The target was the bacterial tRNA uridine 5-carboxymethylaminomethyl modification enzyme GidA, or a domain of it.

Target sequence: MVENQIKYEGYIKRQLEEIEKYRRNEDTALPSDMDYDSIKALSSEVIQKLSDHRPETIGQASRLQGVTPASISILLVYLKTYKR

Starting minibinder: SDALAQRFIDEVEAKYGDLSDETKNELRGFVQALFDALESARENNETIDIDFLFFFDADGNRQVIDFDVTIEPGMTKEEVIDQFIASVPQ

The predicted pose of the binder on its target:
């Protein structure tokens, strides 16, 4: 019991940190003028979906059919360097 | 380059299991995004903090990697990949 308490507390803390990162990413804004066609790392299907729907946040983008978790990670990286 | 992207993919497969061709292509795209971020860091003499969850499927299971790494202007592409590989939890 005691030895599992330390492991269990570490597990809970990691879950809370993951939930906060998820929430922060969900609310991350997507610029209305973002040029998805320029992001060659994205598939043509994902580019089309993002260009057509123009989601306002990463969370909205993540819920579009065909937009994979990897596509969201790619978007997050390019947002770090977006200059508009 | 392509060799560094393949090294990253190999490490992910070693830890989590087989990846589909689609997932591998997406990981190659992710590596390209990291290299573009490195170039931006160099051009602006700034650091870029990558601090987010990366979700993917391996062997039919949903997986997550918690990336918490810093890209600095003085890094090589190899150093960037090494940091991301080191972020993969045990």
């Amino acid at each position: 019991m005691v030895e599992n308490q330390i492991k269990y507390e570490g597990y809970i803390k990691r879950q809370l940190e993951e939930i906060e990162k998820y929430r922060r990413n969900e609310d991350t804004a997507l610029p209305s003028d973002m040029d998805y066609d320029s992001i060659k790392a994205l598939s043509s299907e994902v580019i089309q979906k993002l260009s057509d729907h123009r989601p306002e946040t990463i969370g909205q983008a993540s819920r579009l059919q065909g937009v994979t978790p990897a596509s969201i990670s790619i978007l997050l990286v390019y947002l770090k360097t977006y200059k508009r | 380059s392509d060799a560094l992207a393949q090294r990253f993919i190999d490490e992910v497969e070693a830890k989590y299991g087989d990846l589909s061709d689609e997932t591998k292509n997406e990981l190659r795209g992710f590596v390209q995004a990291l290299f573009d971020a490195l170039e931006s860091a160099r051009e602006n003499n700034e650091t870029i903090d990558i601090d987010f969850l990366f979700f993917f499927d391996a062997d039919g299971n949903r997986q997550v990697i918690d990336f918490d790494v810093t890209i600095e202007p003085g890094m090589t592409k190899e150093e960037v990949i090494d940091q991301f590989i080191a972020s993969v939890p045990q």

All structures and binding outcomes described here were computed, not measured.

Round 1 made the binder swaps I48Q+D51E, and the variant was predicted to bind much more weakly than the starting design. In the binder's first strand, I48 had rested against target K80, while D51 had formed salt bridges with target K21 and R24. The variant could not be placed reliably on the target. Glutamine is more polar than isoleucine and glutamate reaches farther than aspartate, so either might have upset the fit.

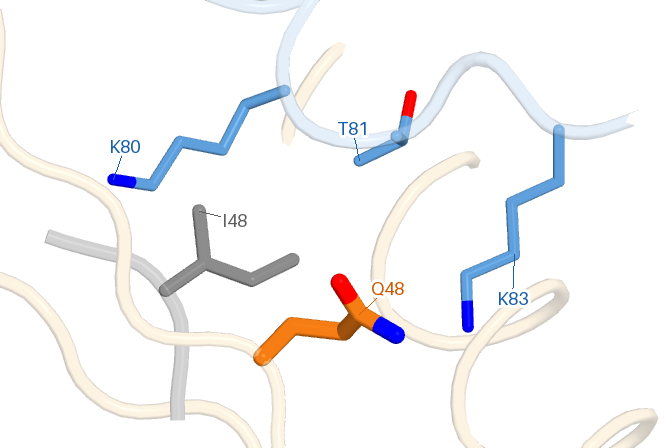
Binder swap I48Q near target K80, T81 and K83, with the old side chain gray, the new one orange and target residues blue. The close-ups each come from a single predicted structure, whose polar contacts are dashed; the description keeps to bonds found in a majority of the models.

With F30L+F52W, round 2 was predicted to bind about as well as the starting design. In the binder's second helix, L30 kept the contact with target S73 but traded V77 for I74. On the first strand, the larger W52 left target S73, L76 and V77 for K21 and Y22. The gains and losses may have balanced, and neither swap was kept.

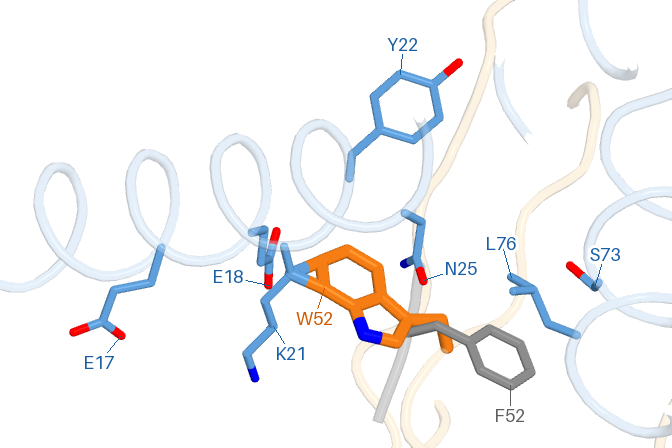
Binder swap F52W with target K21, Y22, S73 and L76.

Round 3, A37L+S40Y+L53K, was predicted to bind far worse, and no dependable binding arrangement emerged. Binder A37 had only grazed target V77 and T81, and S40 had sat against T81, so larger side chains may have crowded the helix. L53K also put a positive charge where leucine had lain against target E18 and the positively charged K21.

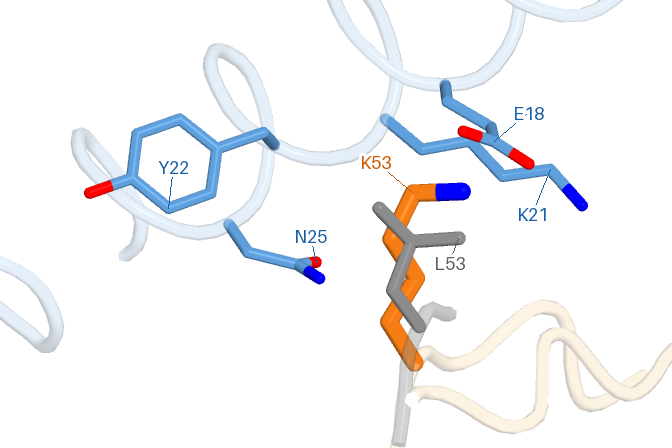
Binder swap L53K, laid onto the earlier design's pose, with target E18, K21, Y22 and N25.

Round 4 introduced T47D+F55T, which was predicted to bind more tightly and became the best design so far. Binder loop position 47 had no lasting target contact before or after. At the end of the first strand, T55 still touched target P69 but gave up phenylalanine's contact with Y22. Elsewhere, binder F30 gained target I74, and binder E46 lost its salt bridge to target K83. These contacts did not clearly explain the gain.

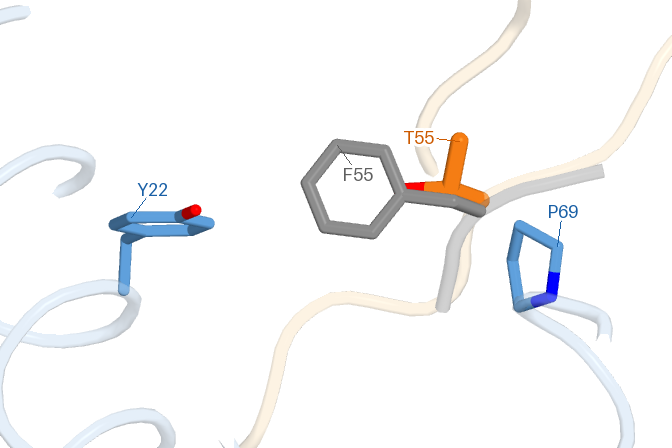
Binder swap F55T with target Y22 and P69.

For D51L+L53F in round 5, predicted binding was much weaker than for the round 4 design. Leucine could not replace binder D51's salt bridges to target K21 and R24, and made no stable contact. Binder F53 kept target K21 and added Y22 and a backbone hydrogen bond to S73, but binder L34 lost target V77. Removing an acid beside basic residues may have contributed, though the swap was not tested alone.

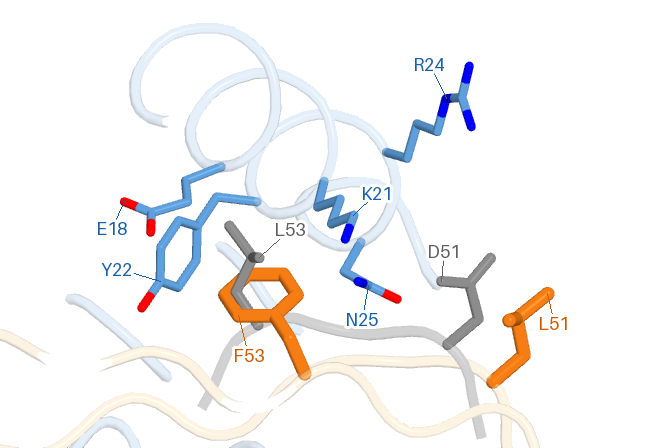
Binder swaps D51L+L53F with target E18, K21, Y22 and R24.

The round 6 variant, F52G+N61R+D66E, was predicted to bind worse. Glycine removed the binder side chain that had covered target S73, L76 and V77, and the nearby binder residues I48, D49 and D51 lost contacts with target K80 or K21. On the second strand, E66 kept the salt bridge to target K21, while position 61 stayed out of contact. Glycine's flexibility may have loosened the first strand.

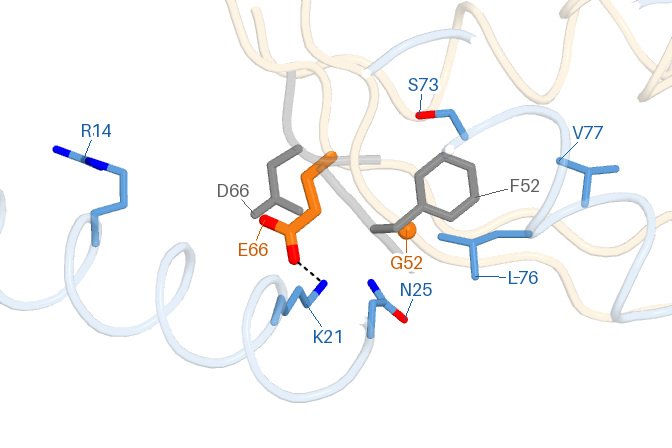
Binder swaps F52G+D66E with target K21, S73, L76 and V77.

Round 7 combined E26T+G29F+I50M and was predicted to bind far more weakly. Binder E26, in the second helix, had hydrogen-bonded to target T68, whereas the shorter threonine touched only A70. Binder F29 leaned on target A41, which glycine had merely brushed, and M50 kept isoleucine's contact with target V77. Binder F30 lost target I74, suggesting that the helix sat less snugly.

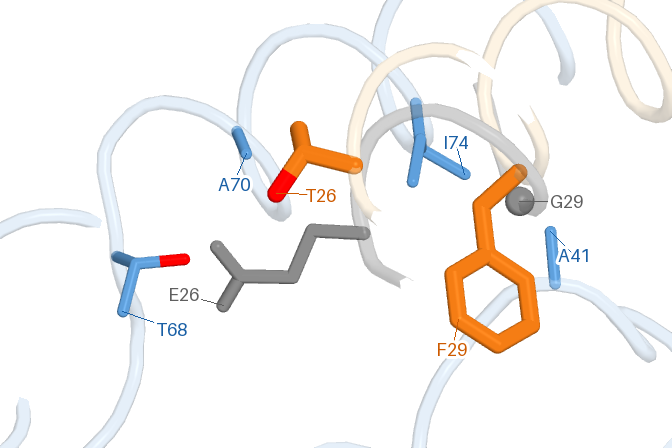
Binder swaps E26T+G29F with target A41, T68, A70 and I74.

L34M+I50F, in round 8, was predicted to bind worse. Both binder positions still met target V77, and F50 also reached K80. However, binder F52 lost target L76 and binder T55 lost target P69. The new side chains may have nudged the strand out of place despite staying hydrophobic.

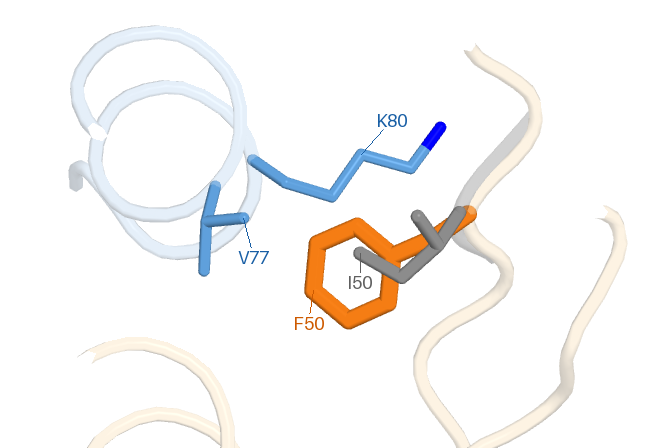
Binder swap I50F with target V77 and K80.

Weaker binding was predicted for E26K+D66N in round 9. Binder K26 still lay against target T68 and A70, but without glutamate's hydrogen bond. Binder N66 replaced the salt bridge to target K21 with a hydrogen bond. Both swaps removed negative charge, which plausibly mattered against a surface carrying lysines and arginine.

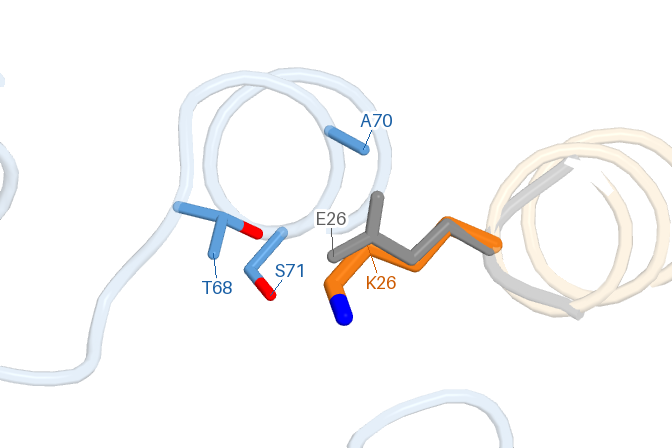
Binder swap E26K with target T68, A70 and S71.

Round 10 tried F30M+F54Y, and the result was predicted to bind worse. Binder F30 had spanned target S73, I74 and V77, but methionine reached only I74. Binder Y54 kept target A70 and lost S73. The binder also shifted, breaking its E26 hydrogen bond to target T68, perhaps because it had less support along the target helix.

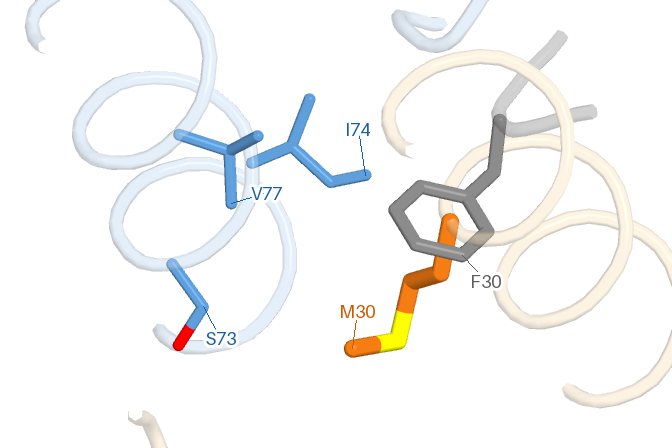
Binder swap F30M with target S73, I74 and V77.

In round 11, E26N+A33I+D68N was predicted to bind much worse, leaving the binder's placement uncertain. Asparagine shortened the binder side chain that had bonded to target T68, and isoleucine added branched bulk where binder A33 had nestled against target V77 and Y78. Binder D68 had made no lasting contact, so the other swaps were likelier causes.

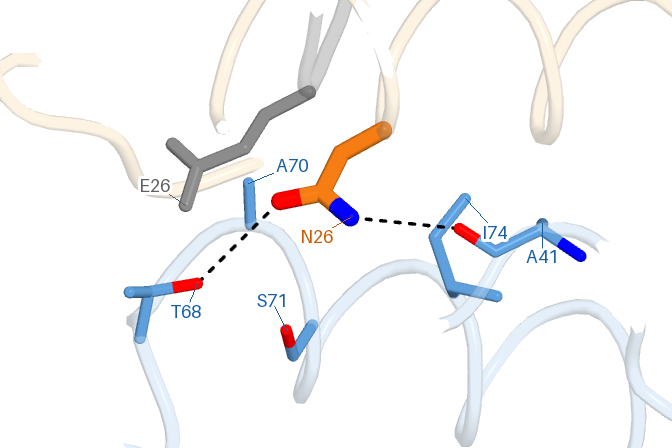
Binder swap E26N with target T68, A70, S71 and I74.

F52V+V64T was predicted to bind more tightly in round 12, and was carried forward as the best design so far. Binder V52 kept only target L76 from phenylalanine's contacts, and T64, on the second strand, newly brushed target Y22. Binder I50 took over target K80 from I48, and binder L53 gained a backbone hydrogen bond to target S73. Valine suits strands and may have let this one settle while retaining the side-chain contact that glycine lacked.

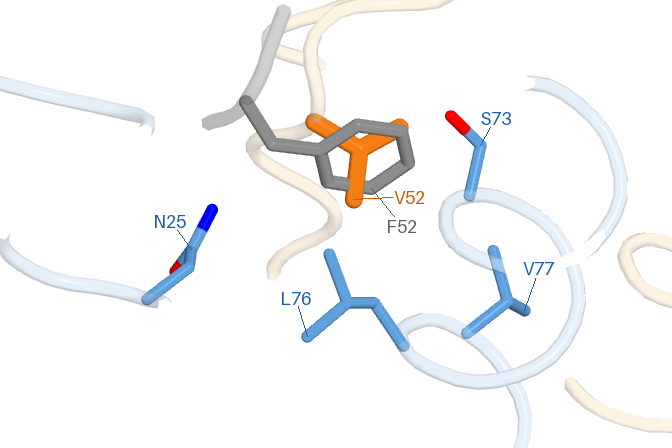
Binder swap F52V with target S73, L76 and V77.

Round 13 made G29S+D51P+L53H, which was predicted to bind far more weakly than the round 12 design and had no trustworthy bound structure. Binder G29 had lightly touched target A41 and I74, D51 had paired with target K21, and L53 had lain against target K21 and Y22. Proline at 51 removed a charge and restricted the backbone, possibly distorting the strand, but its effect was not isolated.

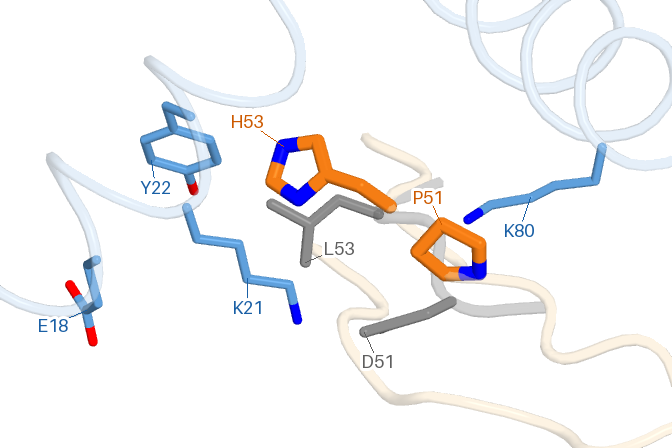
Binder swaps D51P+L53H with target E18, K21, Y22 and K80.

Much worse binding was predicted for A33F+A37L in round 14, and the complex could not be modelled with confidence. These binder alanines sat a helical turn apart, A33 against target V77 and Y78, and A37 just reaching V77 and T81. There was probably too little room to enlarge both.

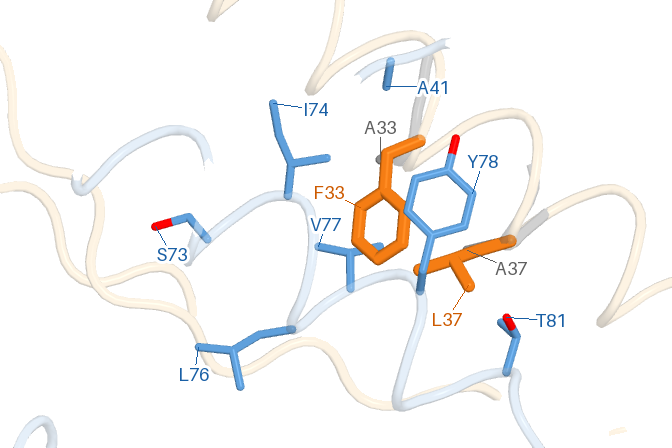
Binder swaps A33F+A37L, laid onto the earlier design's pose, with target V77, Y78 and T81.

Round 15, Q32E+A33G+E46K, was predicted to bind more weakly. Without alanine's methyl group, binder G33 only skimmed target V77 and Y78, and glycine also tends to destabilize helices. Binder E32 added a faint contact with target K40, while K46 lost glutamate's slight contact with target K83, possibly through charge repulsion.

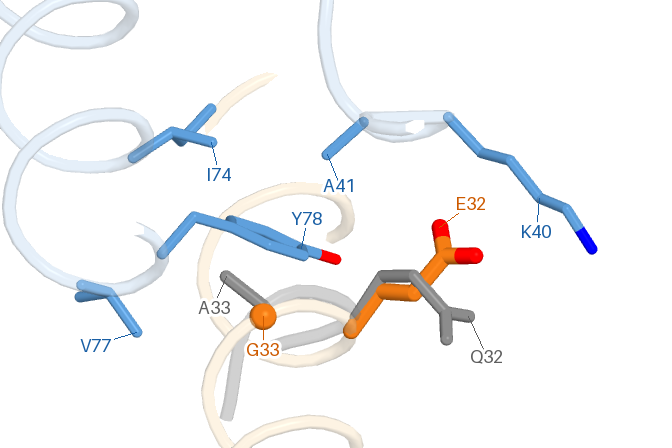
Binder swaps Q32E+A33G with target K40, A41, V77 and Y78.

With L53P+F54L+R62L, round 16 was predicted to bind better and replaced the best design so far. Binder P53 moved from target K21 and Y22 to L76, keeping its backbone hydrogen bond to S73. Binder L54 only grazed target S73, where phenylalanine had covered A70 and S73, and L62 newly brushed target Q15, E18 and P69. Binder T55 gained backbone hydrogen bonds with target A70 and S73, which may have outweighed the loss of binder D51's salt bridge to target K21.

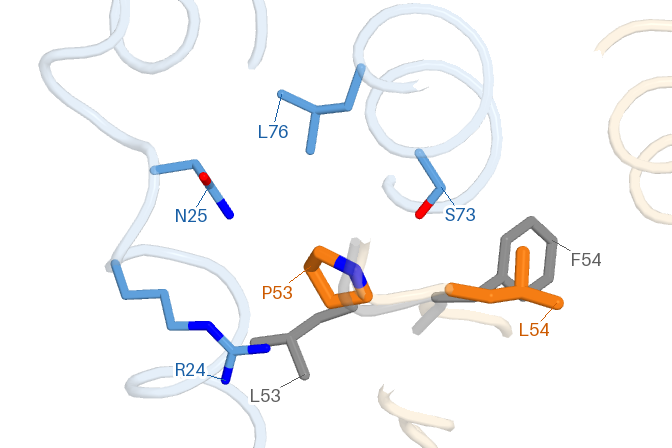
Binder swaps L53P+F54L, with the old binder laid onto the new pose, near target R24, N25, S73 and L76.

This was the best design overall, carrying T47D+F52V+L53P+F54L+F55T+R62L+V64T. It was predicted to bind far more tightly than the starting design, with a confidently modelled interface.

Final sequence: SDALAQRFIDEVEAKYGDLSDETKNELRGFVQALFDALESARENNEDIDIDVPLTFDADGNLQTIDFDVTIEPGMTKEEVIDQFIASVPQ

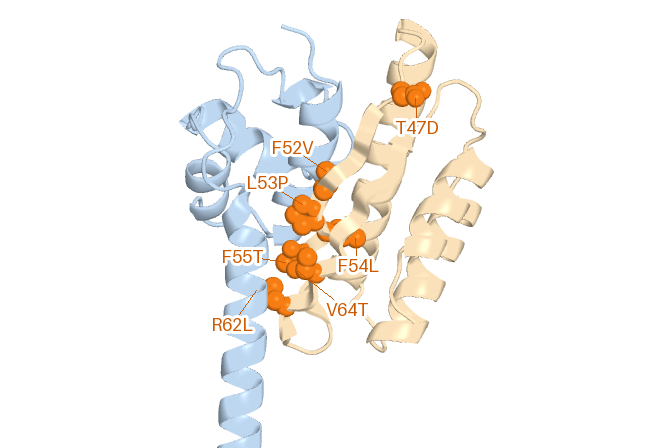
The final complex, with the target pale blue, the binder pale orange and side chains that differ from the start as orange spheres.

The predictions favored a close hydrophobic fit along the target helix bearing S73, I74, L76, V77 and Y78. On the binder's second helix, that meant a substantial nonpolar residue at 30, leucine at 34 and alanine at 33, flanked by E26 and D36 hydrogen-bonding to target T68 and Y78. On the first strand, they favored the compact I50, V52 and P53 against target L76, V77 and K80, with P53 and T55 making backbone hydrogen bonds to target S73 and, for T55, A70. On the second strand, the final model used polar T64 to hydrogen-bond with target E18 and acidic D66 to pair with target R24.

The predictions disfavored variants with added bulk at binder positions 33 and 37, glycine at 33 or 52, or replacements for E26 or D51, although D51's salt bridges proved dispensable. Since every swap came with others, these preferences remained inferences. Each predicted improvement included replacing a phenylalanine on the first strand with something smaller, suggesting that a well-seated strand mattered more than large side chains.